# Nanobody substitutions against a bacterial autotransporter adhesin head domain

The starting design is a 124-residue nanobody (VHH) with no well-defined modelled position on its target, a bacterial auto-transporter adhesin head GIN domain-containing protein. Every structure and binding outcome here comes from computation, and none from measurement.

Target sequence: MKKSRHFGLVILICFLTVGMGNMGESGVIDIPEPEKNYTATLVDQTDVSIDLEKFSFEGRTYFIGKLGRAEISIDFGKIDSVLFILQNDHVKAKINLKDGKALEILIDKGKNCYGISSFGNVRIEVQDIKKITLHGCEKGQSLQNNADQ

Starting binder: QVQLVESGGGLVQAGGSLKVSCAASGRTSDIYATAWFRQAPGKEREFVSGINRYGYTNYADSVKGRFTISRDNTKNTVSLQMDSLKPEDTAVYYCAAILFLLGPYDDPDEYDYWGQGTQVTVSS

Residues are numbered sequentially along each chain, not by an antibody scheme. Each mutant is built on and compared with the incumbent, the best design so far.

## L99T

With L99T applied, binding to the target is presumably enhanced. The binder now settles into a pose, with Thr99 in CDR3 just grazing target Lys131. A smaller, polar side chain may suit this spot, though so light a contact hardly explains the gain. This mutant becomes the incumbent.

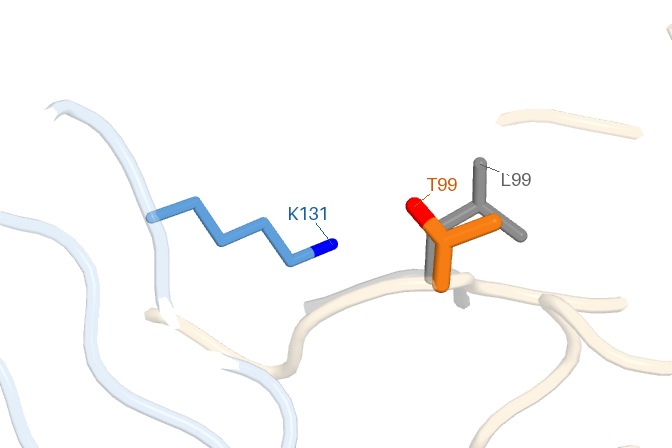
L99T beside target Lys131, with the old side chain gray, the new one orange and target residues blue. Dashes in these pictures mark polar contacts in a single prediction; the text counts only contacts that most of the models share.

## P104D

As far as predicted binding goes, P104D is neutral. Neither proline nor aspartate at this CDR3 position keeps in contact with the target. The incumbent stays.

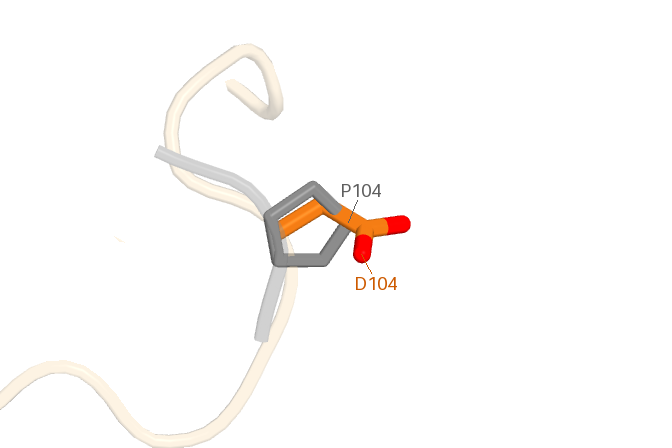
P104D, with no target residue near enough to draw.

## Y56E

The complex with the binder bearing Y56E is likely far looser than with the incumbent. Tyr56 in CDR2 rests against target loop residues Lys98 and Asp99, whereas the mutant has no reliable pose. Glutamate gives up the ring and may be repelled by Asp99. Tyr56 stays.

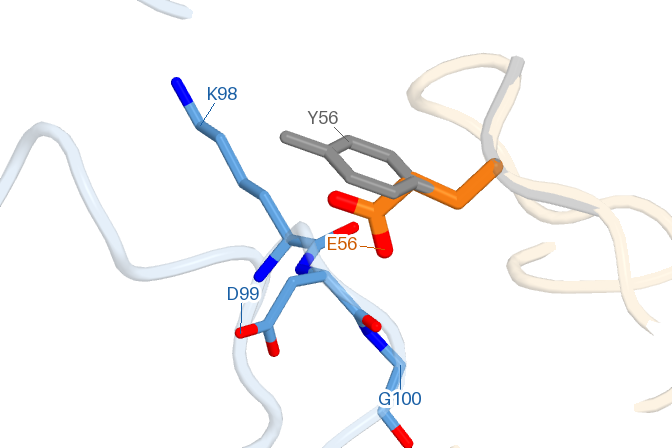
Y56E laid onto the earlier pose, near target Lys98, Asp99 and Gly100.

## F100A

F100A is predicted to be a large regression from the incumbent. Phe100 in CDR3 lies across target strand residues Ser81, Val82, Leu83, Lys94 and Asn96. With alanine the pose is lost, probably because a methyl group cannot cover that patch. Phe100 stays.

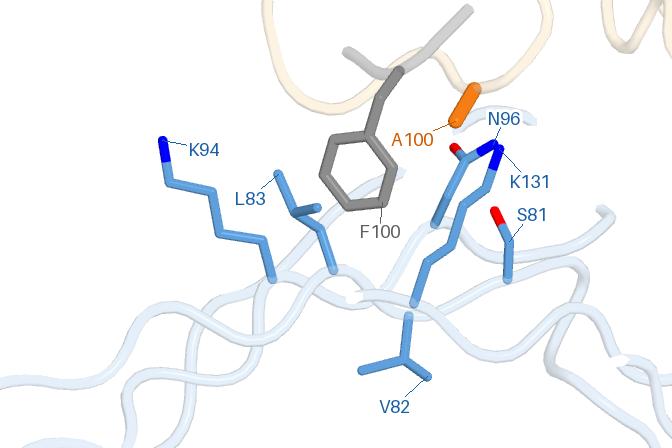
F100A by target Ser81, Val82, Leu83, Lys94, Asn96 and Lys131.

## Y54H

Y54H is worth a look, because it greatly improves modelled binding. Like the tyrosine, His54 in CDR2 hydrogen-bonds to target Asp80 and packs against Asp80 and Lys98. The pose shifts, and binder Leu101 gains a backbone hydrogen bond to target Asn96. The shorter ring plausibly lets the binder seat better while still pairing with the carboxylate. L99T/Y54H becomes the incumbent.

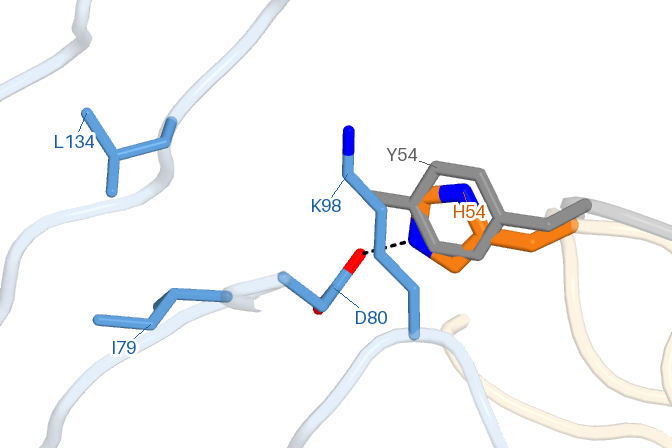
Y54H among target Ile79, Asp80, Lys98 and Leu134.

## Y32F

On the matter of Y32F, predicted binding suffers. The CDR1 ring still meets target Asp80 and Asn96, but without its hydroxyl it loses a hydrogen bond to the backbone of target Leu97. The binder shifts, giving up Phe100's contact with target Lys94 and Leu101's bond to target Asn96. The hydroxyl seems to steady this particular pose, and the substitution is dropped.

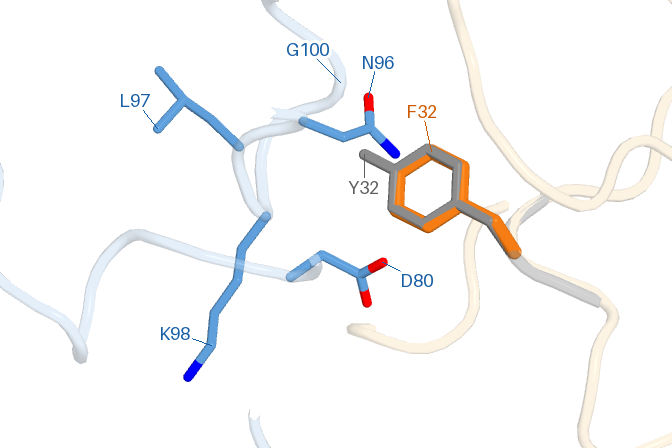
Y32F near target Asp80, Asn96, Leu97, Lys98 and Gly100, with the old binder laid onto the new pose.

## Y56T

With Y56T applied, binding is presumably reduced. In a shifted pose, binder Thr56 still touches target Asp99 but trades packing on Lys98 for a hydrogen bond to its backbone. That bond apparently does not make up for the ring. The incumbent stays.

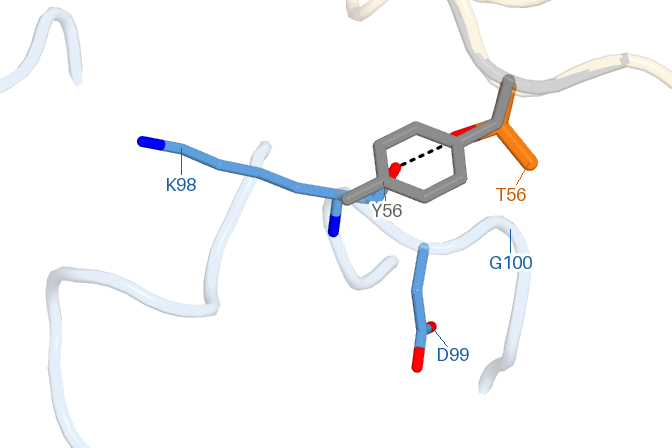
Y56T near target Lys98, Asp99 and Gly100, with the old binder laid onto the new pose.

## F100N

As far as modelled binding goes, F100N is severely detrimental. The pose moves, and of the target patch that binder Phe100 covers, asparagine reaches only Leu83. A small polar amide looks a poor replacement for a broad nonpolar face. Phe100 stays.

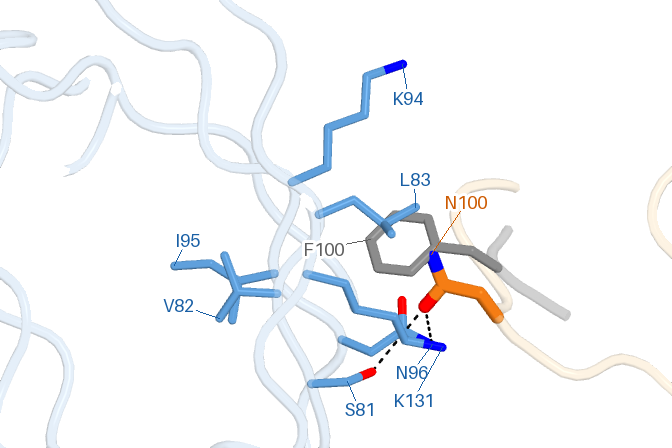
F100N by target Ser81, Val82, Leu83, Lys94, Ile95, Asn96 and Lys131.

## H54F

The complex with the binder bearing H54F is likely much looser than with the incumbent. No dependable pose remains. Histidine and tyrosine can both hydrogen-bond to target Asp80 and phenylalanine cannot, which suggests that a ring alone is not enough. His54 stays.

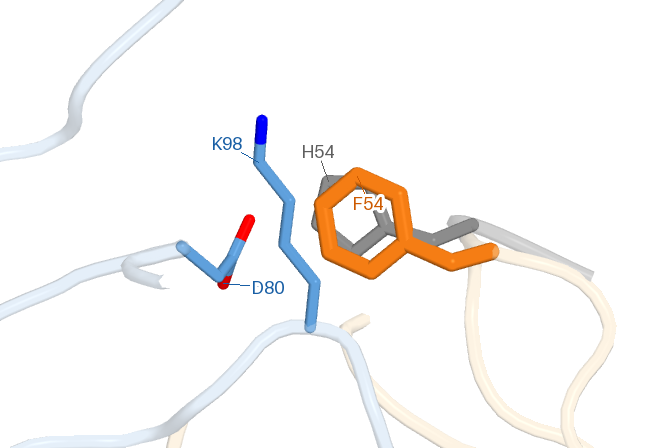
H54F beside target Asp80 and Lys98.

## F100V

F100V is a steep predicted regression from the incumbent. The binder again fails to settle on the target. Valine is hydrophobic but short, so the patch around target Val82 and Leu83 seems to need reach as well. Phe100 stays.

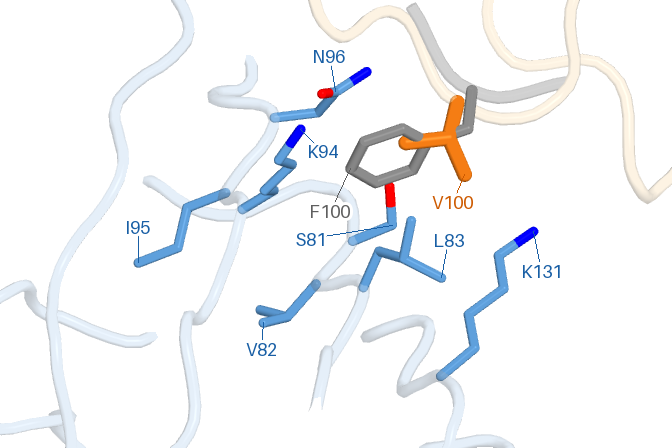
F100V by target Ser81, Val82, Leu83, Lys94, Ile95, Asn96 and Lys131.

## Y56P/L101I

Y56P/L101I is worth a look, because it leaves predicted binding about where it is. The pose shifts, and binder Pro56 touches target Asp99 but not Lys98. Ile101 in CDR3 keeps the bond to target Asn96, which uses its backbone. A ring as small as proline's may suffice at 56, or isoleucine may offset a loss. Neither is carried forward.

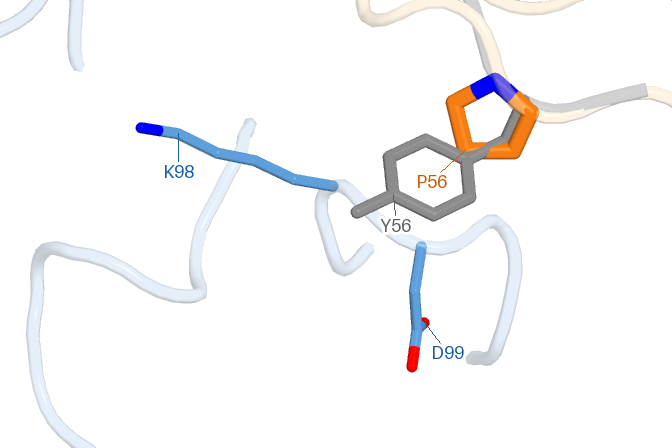
Y56P beside target Lys98 and Asp99.

## Y32F/A33I

On the matter of Y32F/A33I, modelled binding improves. Binder Phe32 again packs against target Asp80 and Asn96 without the bond to Leu97. The pose shifts, and binder Tyr56 exchanges target Lys98 for Gly100.

Since Y32F alone is a predicted loss on the same incumbent, A33I makes the difference, at least alongside Phe32. Neither alanine nor isoleucine at 33 steadily touches the target, so the added bulk may act by shaping the binder's loops. Both substitutions join the incumbent.

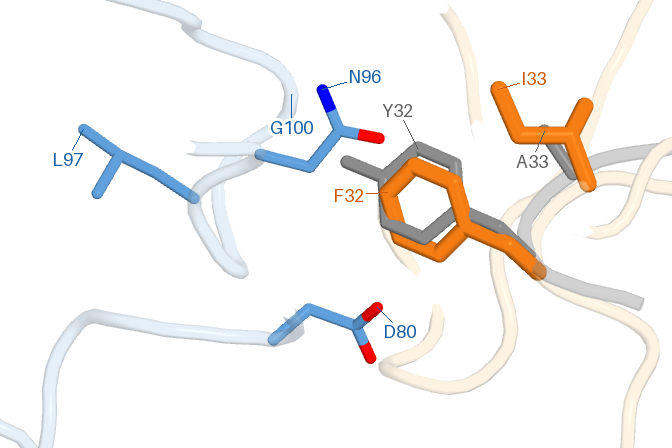
Y32F/A33I near target Asp80, Asn96, Leu97 and Gly100.

## T99D

With T99D applied, binding is presumably maintained. Like threonine, the binder's new aspartate only brushes target Lys131, and the opposite charges form no salt bridge. Thr99 stays.

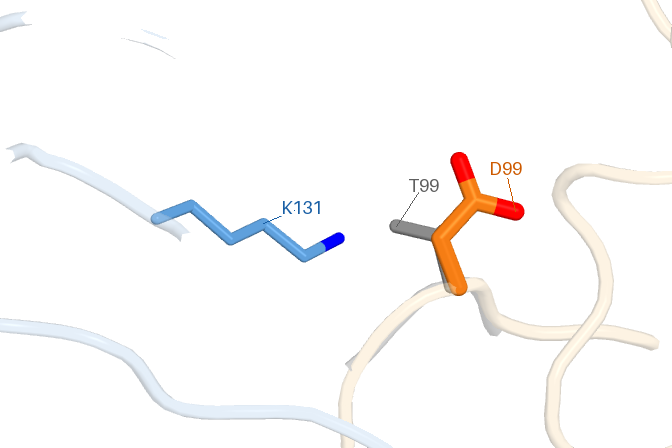
T99D beside target Lys131.

## F32H

As far as predicted binding goes, F32H is strongly detrimental. Binder His32 keeps the packing on target Asp80 and Asn96 and even adds a hydrogen bond to Asp80, so the contacts do not explain the loss. The site may prefer a larger, less polar ring. Phe32 stays.

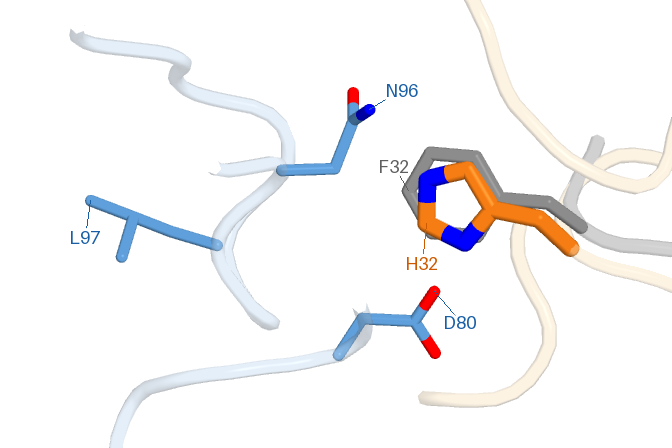
F32H near target Asp80, Asn96 and Leu97.

## N52Q/H54D

The complex with the binder bearing N52Q/H54D is likely far looser than with the incumbent. The pose is lost, and with it the CDR2 hydrogen bonds from Asn52 to the backbone of target Lys98 and from His54 to target Asp80. Glutamine may be too long, and aspartate may repel Asp80, but their effects cannot be separated. Both are dropped.

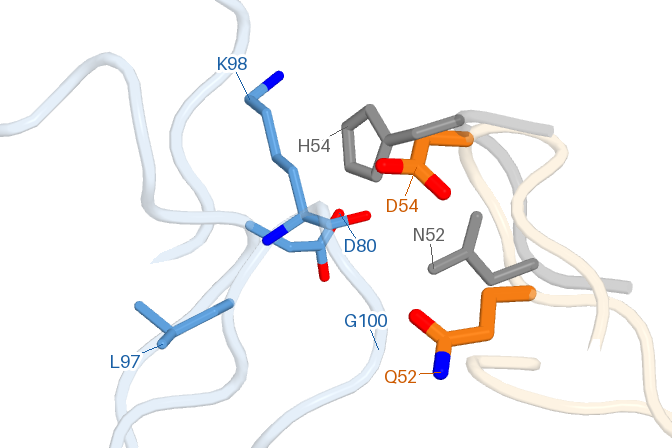
N52Q/H54D near target Asp80, Leu97, Lys98 and Gly100.

## Y105V

Y105V brings essentially no predicted change from the incumbent. This CDR3 position has no lasting target contact with either side chain. Binder Thr99 picks up a backbone hydrogen bond to target Lys131, without evident benefit. Tyr105 stays.

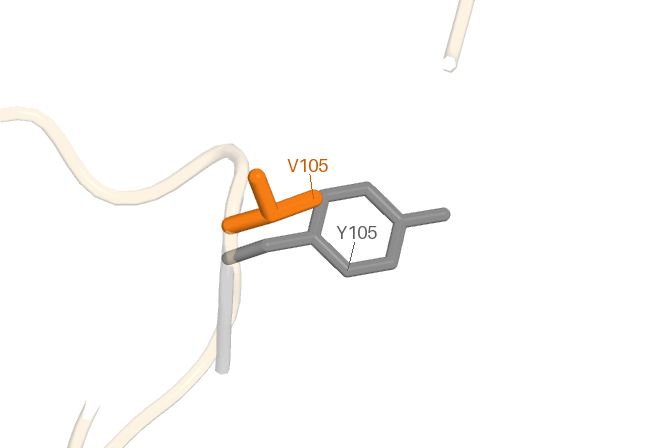
Y105V, with no target residue near enough to draw.

## F32Y/L101G

F32Y/L101G is worth a look, because it severely impairs modelled binding. The mutant has no settled pose. Tyr32 is compatible with earlier poses, so glycine may be loosening the CDR3 backbone that bonds to target Asn96, though neither substitution is tested alone here. The incumbent stays.

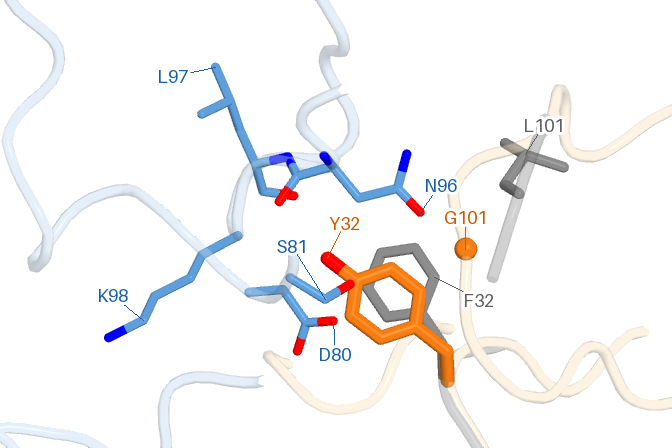
F32Y/L101G laid onto the earlier pose, near target Asp80, Ser81, Asn96, Leu97 and Lys98.

## F32Y/T99Y

On the matter of F32Y/T99Y, predicted binding suffers. Binder Tyr32 keeps its packing and regains the hydrogen bond to the backbone of target Leu97, while Tyr99 only skims target Lys131. These contacts do not account for the decline. Bulk at 99 or a mismatch between binder Tyr32 and Ile33 could be responsible. Both substitutions are dropped.

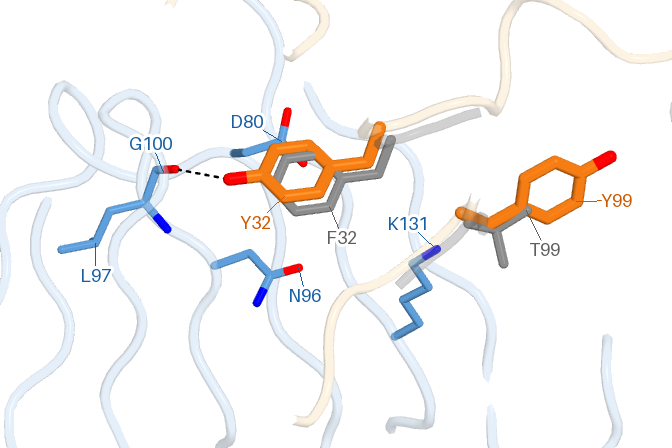
F32Y/T99Y near target Asp80, Asn96, Leu97, Gly100 and Lys131.

## The final design

The best design carries Y32F/A33I/Y54H/L99T. It has a confidently modelled interface and is predicted to bind far better than the start.

Final binder: QVQLVESGGGLVQAGGSLKVSCAASGRTSDIFITAWFRQAPGKEREFVSGINRHGYTNYADSVKGRFTISRDNTKNTVSLQMDSLKPEDTAVYYCAAITFLLGPYDDPDEYDYWGQGTQVTVSS

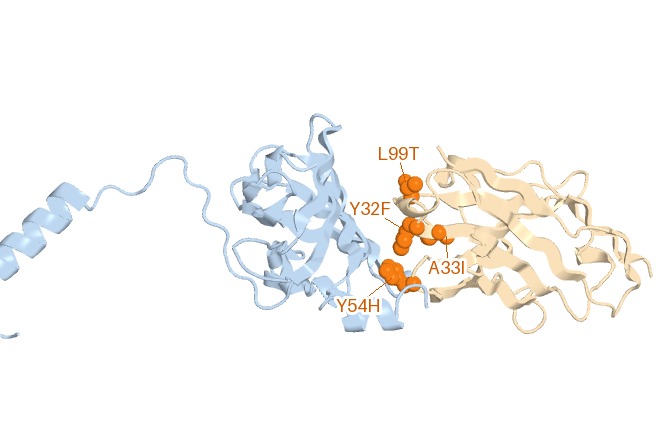
The final complex, with the target pale blue, the binder pale orange and the side chains that differ from the start as orange spheres.

## What this target wants from a binder

The predictions favor a large nonpolar ring at binder position 100. Phe100 covers target Ser81, Val82, Leu83, Lys94, Asn96 and Lys131, and alanine, valine and asparagine all fall far short. Next to it, leucine or isoleucine at 101 supports a backbone hydrogen bond to target Asn96, while glycine looks risky.

Around target Asp80, they favor a hydrogen-bonding ring at binder position 54, with histidine well ahead of tyrosine, and a salt bridge from binder Arg53, which is never varied. On the target's Lys98–Asp99 loop, binder Asn52 bonds to the Lys98 backbone, and Tyr56 outperforms threonine and glutamate at its position. Phenylalanine at 54 and acidic side chains at 54 or 56 are best avoided, though Asp54 is tested only in a pair.

In CDR1, the predictions favor Phe32 against target Asp80 and Asn96 when Ile33 accompanies it, tyrosine when position 33 is alanine, and not histidine. Binder position 99 does well with a small polar residue, threonine or aspartate, while 104 and 105 tolerate the substitutions tried. An extra hydrogen bond alone does not reliably improve predicted binding.